# Nanobody variants against a GIY-YIG nuclease family protein

The target is a GIY-YIG nuclease family protein from the Pseudomonas aeruginosa group.

Target sequence: MNYGFIYCLENRAFPGIYKVGMTERSPSTRCDELSSSTSIPHPFEILFYMEVESARTVEAMAFSLFDAVRVNASREFFKLDPIELYESLKQYAMTDYVSPDFLLMQHRKVDEVSA

Starting nanobody, numbered sequentially along the chain: EVQLVESGGGLVQPGGSLTLSCAASGFIPNVLANAWYRQAPGKKRELVAGIYSDGTTYYMDSVKGRFTISRDNAKNSVYLQMNSLRAEDTAVYYCATLYLDDSELEAVWGQGTLVTVSS

Every structure and binding effect here is a computer prediction, not a measurement.

## Step 1: Val31Thr/Ala107Thr

The binder's Val31 in CDR1 and Ala107 in CDR3 make backbone hydrogen bonds to target Asn72 and Ser39, respectively. Is predicted binding tighter or looser after Val31Thr/Ala107Thr?

Prediction: Looser. The starting design remains the reference, the best design so far, on which the next step builds. No reliable bound structure emerges, so the cause is unclear and could lie with either edit.

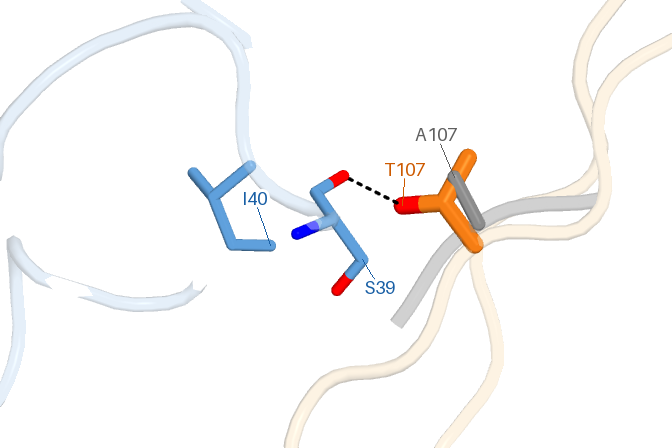
Ala107Thr beside target Ser39 and Ile40, with the old side chain gray, the new one orange and target residues blue. Throughout, dashed lines are the polar contacts of just the one model drawn; some don't hold up in repeat predictions, and the text doesn't count them.

## Step 2: Tyr52Thr/Thr56Trp

In CDR2, Tyr52 lies against target Phe14, Pro15 and Ile17 and hydrogen-bonds to the backbone of the first two. Binder Thr56 touches and hydrogen-bonds to target Lys79. How would you describe the expected impact of Tyr52Thr/Thr56Trp on binding?

Prediction: Negligible, most likely, and the reference stays. Thr52 only grazes target Pro15, Trp56 finds no lasting partner, and binder Val31 loses its hydrogen bond. New packing of binder Asp54 on target Lys79, and binder Leu98 on target Ala13, may compensate.

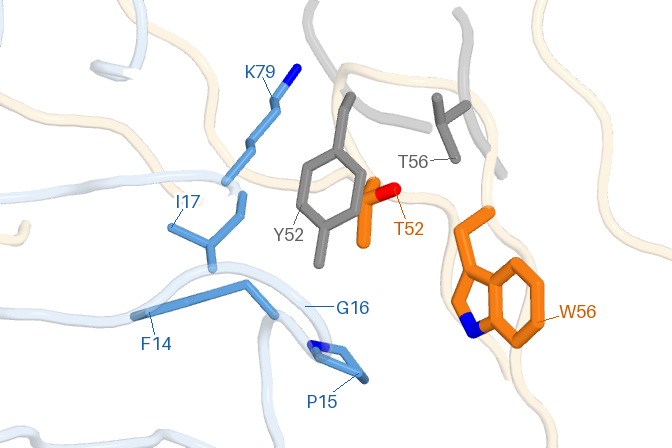
Tyr52Thr/Thr56Trp with target Phe14, Pro15, Ile17 and Lys79.

## Step 3: Tyr58Phe/Ser103Asp

Tyr58 in CDR2 rests on target Pro15 and hydrogen-bonds to the backbone of target Ala13. Ser103 in CDR3 skims target Lys19, Glu76 and Phe77. Is the Tyr58Phe/Ser103Asp variant predicted to be a poorer binder than the reference?

Prediction: No, an equivalent binder, and neither edit is kept. Phe58 lacks the hydrogen bond but covers target Phe14 and Pro15, while binder Leu32 loses contact with that phenylalanine. Asp103 meets target Arg75 but sits near the like charge of target Glu76, so gains and losses may cancel.

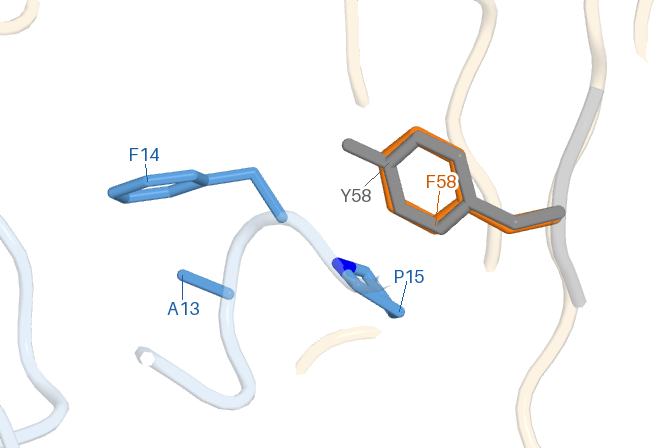
Tyr58Phe with target Ala13, Phe14 and Pro15.

## Step 4: Tyr58Thr

Threonine offers a hydroxyl without the ring that binder Tyr58 lays on target Pro15. Should we expect tighter or looser binding after Tyr58Thr?

Prediction: Looser, so Tyr58 stays. The variant cannot be placed confidently on the target. Since phenylalanine is tolerated in step 3, the ring probably matters more than the hydroxyl, and aromatic rings generally stack well on proline.

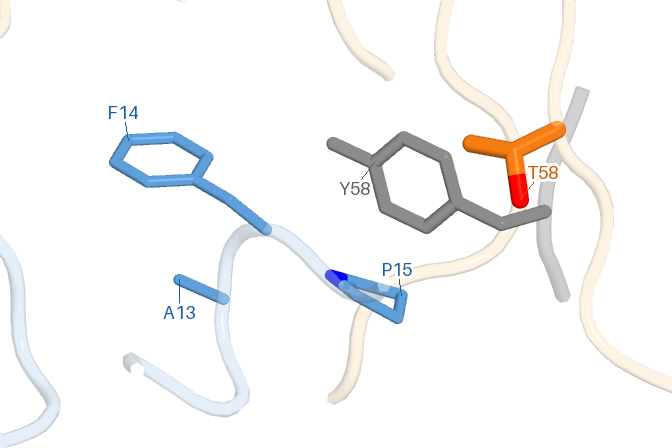
Tyr58Thr with target Ala13, Phe14 and Pro15.

## Step 5: Tyr58Arg/Ser103Arg

Binder Tyr58 engages target Ala13 and Pro15, while binder Ser103 brushes target Lys19, Glu76 and Phe77. What impact on binding would you predict for Tyr58Arg/Ser103Arg?

Prediction: Negative, most likely, and both edits are dropped. The modelled complex is too uncertain to show contacts. Losing the ring could be enough, as in step 4, though a positive charge near target Arg75 might also hurt.

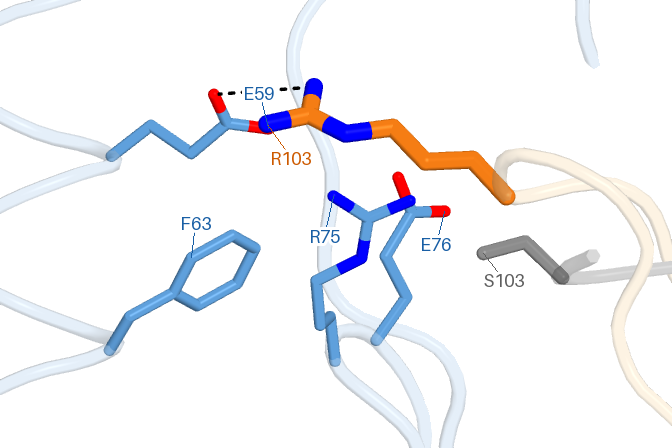
Ser103Arg with target Glu59, Phe63, Arg75 and Glu76.

## Step 6: Leu32Tyr/Ser53Arg

Leu32 in CDR1 sits against target Phe14, Ile17 and Val71, and Ser53 in CDR2 hydrogen-bonds to target Asn72. Is the Leu32Tyr/Ser53Arg variant expected to bind more poorly than the reference?

Prediction: Yes, far more poorly, and the reference stands. There is no trustworthy structure to inspect. Both replacements are bulkier, so crowding is plausible, but their effects cannot be separated.

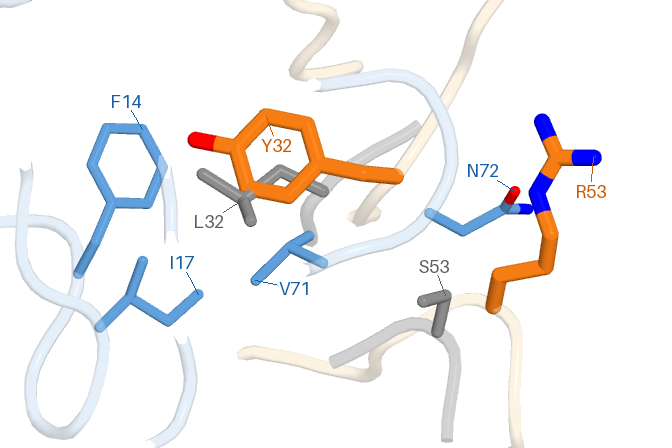
Leu32Tyr/Ser53Arg with target Phe14, Ile17, Val71 and Asn72.

## Step 7: Tyr52Gln

Binder Tyr52 spreads over target Phe14, Pro15 and Ile17 and hydrogen-bonds to that loop's backbone. Is modelled binding tighter or looser after Tyr52Gln?

Prediction: Tighter, and this variant becomes the reference. Gln52 hydrogen-bonds to the backbone of target Pro15 and to target Lys79, while the binder's framework Tyr37 gains a hydrogen bond to target His42. A slimmer, flexible side chain that still reaches the loop may let the binder settle better.

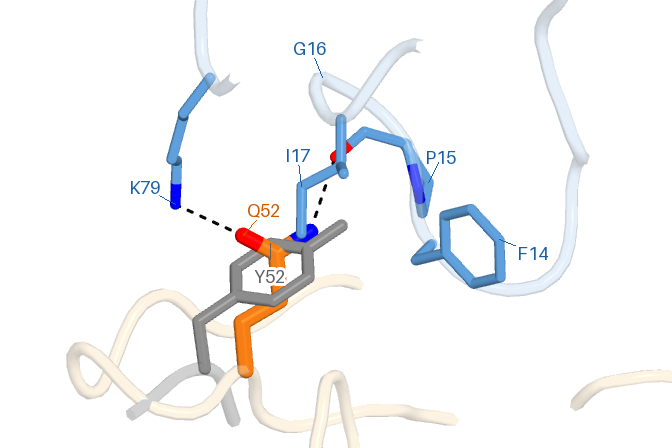
Tyr52Gln with target Phe14, Pro15, Ile17 and Lys79.

## Step 8: Leu98Phe/Ser103Asp

In the reference's CDR3, Leu98 contacts target Ala13 and Pro41, and Ser103 just reaches target Arg75 and Phe77. How would you describe the predicted impact of Leu98Phe/Ser103Asp on binding?

Prediction: Positive, most likely, and both edits carry forward. Phe98 adds target Ile40 to the leucine's contacts, and Asp103 leans on target Arg75. Fuller hydrophobic packing and an acid beside a base could each help, but this step isolates neither.

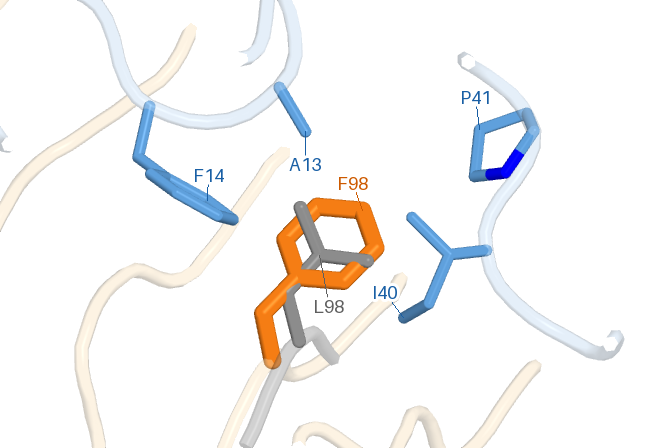
Leu98Phe with target Ala13, Phe14, Ile40 and Pro41.

## Step 9: Thr56Asp/Leu100Val

Thr56 in CDR2 hydrogen-bonds to target Lys79, and Leu100 in CDR3 lies on target Ser74 and Phe77. Is the Thr56Asp/Leu100Val variant computed to be a poorer binder than the reference?

Prediction: No, it is a better binder and becomes the reference. Asp56 forms a salt bridge with target Lys79, while Val100 keeps the leucine's partners. Charge pairing is a plausible reason, although the smaller side chain at 100 may also contribute.

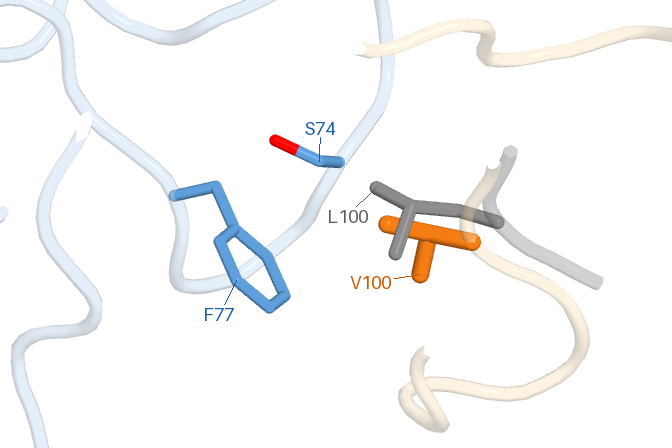
Leu100Val with target Ser74 and Phe77.

## Step 10: Pro29Ser/Leu32Ile

In CDR1, Pro29 has no consistent target contact, while Leu32 now nestles against target Phe14, Val71 and Phe77. Is predicted binding tighter or looser after Pro29Ser/Leu32Ile?

Prediction: Neither, really, so the reference is unchanged. Ser29 also lacks a steady partner, and Ile32 keeps the leucine's contacts while adding target Ile17. An aliphatic side chain of the same size seems to serve equally well.

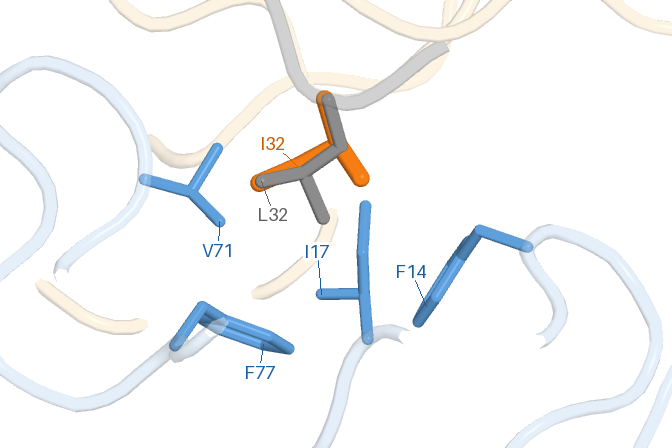
Leu32Ile with target Phe14, Ile17, Val71 and Phe77.

## Step 11: Leu32Phe/Phe98Met

Binder Leu32 meets target Phe14, Val71 and Phe77, and binder Phe98 spans target Ala13, Ile40 and Pro41. What effect on binding would you expect from Leu32Phe/Phe98Met?

Prediction: Negative, most likely, and neither edit is kept. Phe32 adds target Ile17, but Met98 holds only target Ala13, and binder Val100 slips off target Ser74. Thinner packing at 98, extra bulk at 32, or both could be responsible.

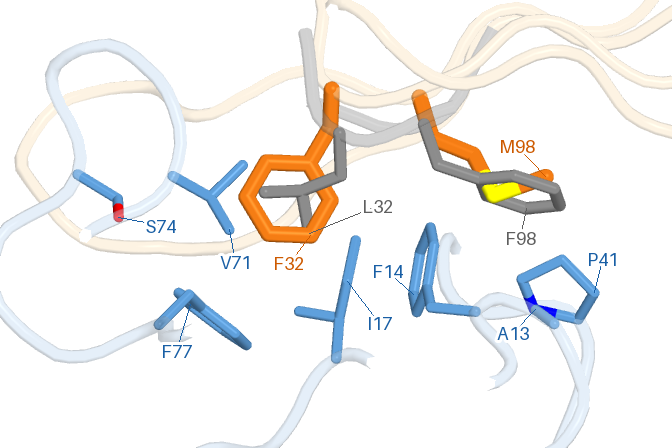
Leu32Phe/Phe98Met with target Ala13, Phe14, Ile17, Pro41, Val71, Ser74 and Phe77.

## Step 12: Asp103Glu

Binder Asp103 rests against target Arg75, and glutamate carries the same charge farther out. Is the Asp103Glu variant predicted to bind more poorly than the reference?

Prediction: No, about equally, and Asp103 stays. Glu103 makes a salt bridge with target Arg75 but also approaches target Glu76. The attraction and repulsion may offset each other.

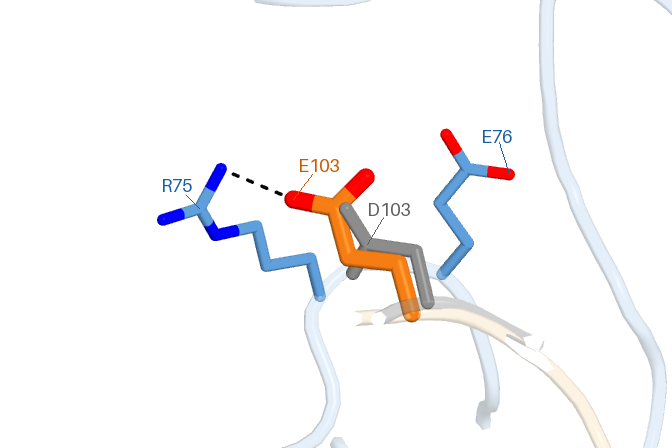
Asp103Glu with target Arg75 and Glu76.

## Step 13: Gln52Leu/Glu106Trp

Binder Gln52 touches target Ile17 and hydrogen-bonds to the target's Lys79 and Pro15 backbone. Glu106 in CDR3 only grazes target Ser39 and Ile40. Should we expect tighter or looser binding after Gln52Leu/Glu106Trp?

Prediction: Neither, really, and the reference holds. Leu52 trades the hydrogen bonds for packing against target Phe14, Ile17 and Lys79, while Trp106 remains peripheral. This suggests that size matters more than polarity at 52.

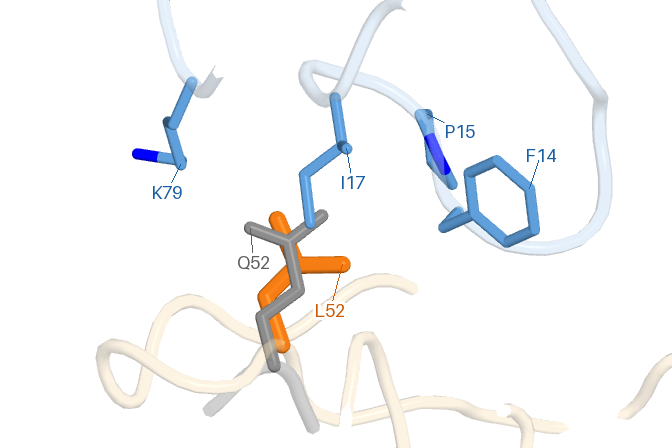
Gln52Leu with target Phe14, Pro15, Ile17 and Lys79.

## Step 14: Leu32Trp/Asp56Gln

Binder Leu32 occupies the patch formed by target Phe14, Val71 and Phe77, and binder Asp56 pairs with target Lys79. How would you describe the computed impact of Leu32Trp/Asp56Gln on binding?

Prediction: Strongly negative, most likely, and the variant is discarded. Gln56 loses the salt bridge and scarcely reaches the lysine. Trp32 keeps the patch and adds target Ile17, while binder Phe98 shifts from target Ala13 to target Phe14. Lost charge pairing and a ring large enough to disturb nearby packing may both contribute.

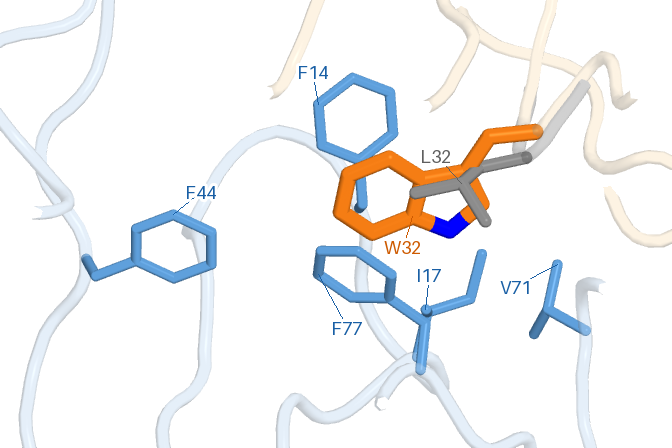
Leu32Trp with target Phe14, Ile17, Phe44, Val71 and Phe77.

## Step 15: Val31Ile/Phe98Leu

Binder Val31 makes a backbone hydrogen bond to target Asn72, and binder Phe98 covers target Ala13, Ile40 and Pro41. Is the Val31Ile/Phe98Leu variant expected to be a poorer binder than the reference?

Prediction: No, an equivalent binder, and it is not adopted. Ile31 preserves the backbone bond, and Leu98 gives up only target Ile40. The ring at 98 appears dispensable, unless Ile31 makes up for its loss.

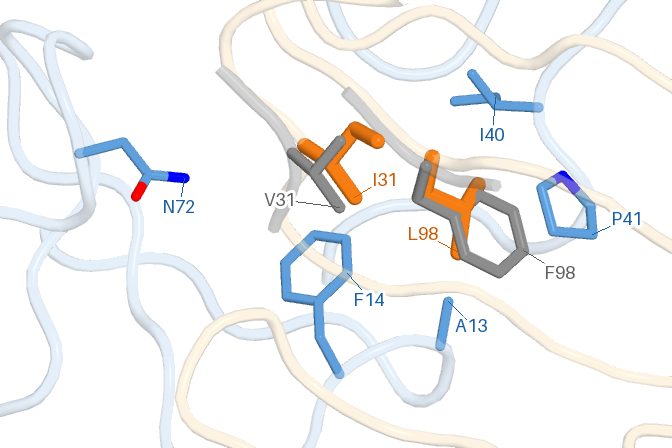
Val31Ile/Phe98Leu with target Ala13, Phe14, Ile40, Pro41 and Asn72.

## Step 16: Leu32Val/Glu106Asn

Binder Leu32 reaches target Phe14, Val71 and Phe77, whereas binder Glu106 brushes target Ser39 and Ile40. Is modelled binding tighter or looser after Leu32Val/Glu106Asn?

Prediction: Looser, so the reference stays. Val32 touches target Phe14 and Ile17 but loses target Val71 and Phe77. Asn106 remains marginal, and binder Asp103 now lies near the like charge of target Glu76. Lost packing is a plausible cause, though this pair alone cannot establish it.

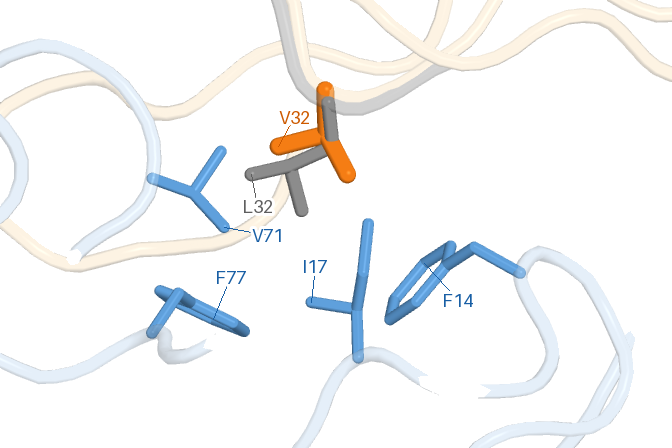
Leu32Val with target Phe14, Ile17, Val71 and Phe77.

## Step 17: Leu32Val

Here binder Leu32, with its contacts to target Phe14, Val71 and Phe77, is the only residue edited. What impact on binding would you predict for Leu32Val?

Prediction: Negative, most likely, and Leu32 is retained. Val32 again contacts only target Phe14 and Ile17. This edit is costly by itself, probably because valine is too short to reach across to target Val71 and Phe77.

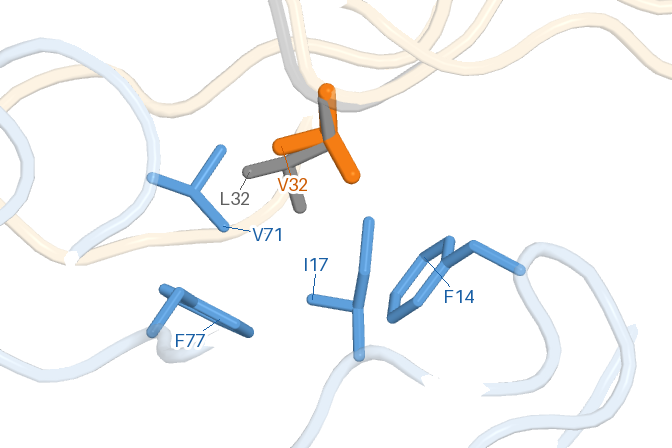
Leu32Val alone, with target Phe14, Ile17, Val71 and Phe77.

## Step 18: Ala107Gly

Ala107 in CDR3 now sits against target Ser39, and glycine removes its methyl group. Is the Ala107Gly variant predicted to be a poorer binder than the reference?

Prediction: No, an equivalent binder, and Ala107 stays. Gly107 makes a backbone hydrogen bond to target Ser39, which may replace the lost packing.

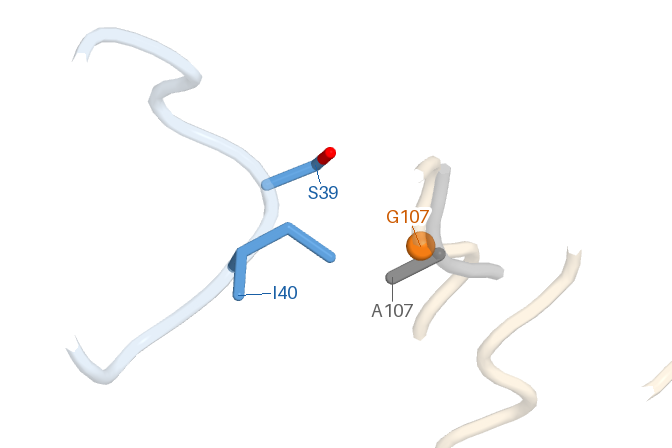
Ala107Gly with target Ser39 and Ile40.

## What the target wants from a binder

The best design overall is the reference from step 9, carrying Tyr52Gln/Thr56Asp/Leu98Phe/Leu100Val/Ser103Asp. It is predicted to bind far better than the start, with moderate confidence in the modelled interface.

Its sequence: EVQLVESGGGLVQPGGSLTLSCAASGFIPNVLANAWYRQAPGKKRELVAGIQSDGDTYYMDSVKGRFTISRDNAKNSVYLQMNSLRAEDTAVYYCATFYVDDDELEAVWGQGTLVTVSS

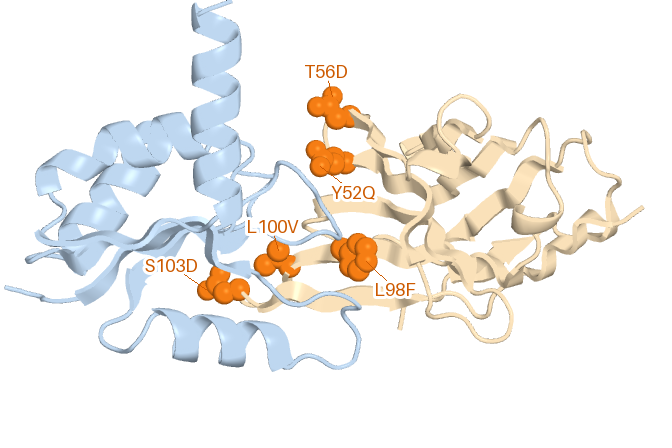
The whole final complex, with the target pale blue, the binder pale orange and side chains that differ from the start as orange spheres.

The predictions favor well-sized hydrophobic side chains against the target's loops. Binder position 32 does best with leucine or isoleucine, reaching target Phe14, Val71 and Phe77. Position 58 favors an aromatic ring on target Pro15. Phenylalanine or leucine at 98 links target Ala13 and Pro41, and valine or leucine at 100 covers target Ser74 and Phe77. Binder Tyr37, Leu105 and Trp109 add contacts along the target loop from Ser39 to Phe44, although no step tests them.

Around this packing, the predictions favor a medium-sized residue at binder position 52, with glutamine best supported and leucine apparently comparable. They also favor designs with acids facing the target's bases: binder Asp54 and Asp56 at target Lys79, and aspartate or glutamate at 103 beside target Arg75. The individual contributions of these acids remain unresolved.

The predictions argue against shortening binder Leu32 to valine or removing the ring at 58. Every variant with an aromatic residue at 32 also fares worse, though each carries a second edit. Phenylalanine and tryptophan there touch more of the target than leucine does, so extra contacts alone are a poor guide to predicted binding.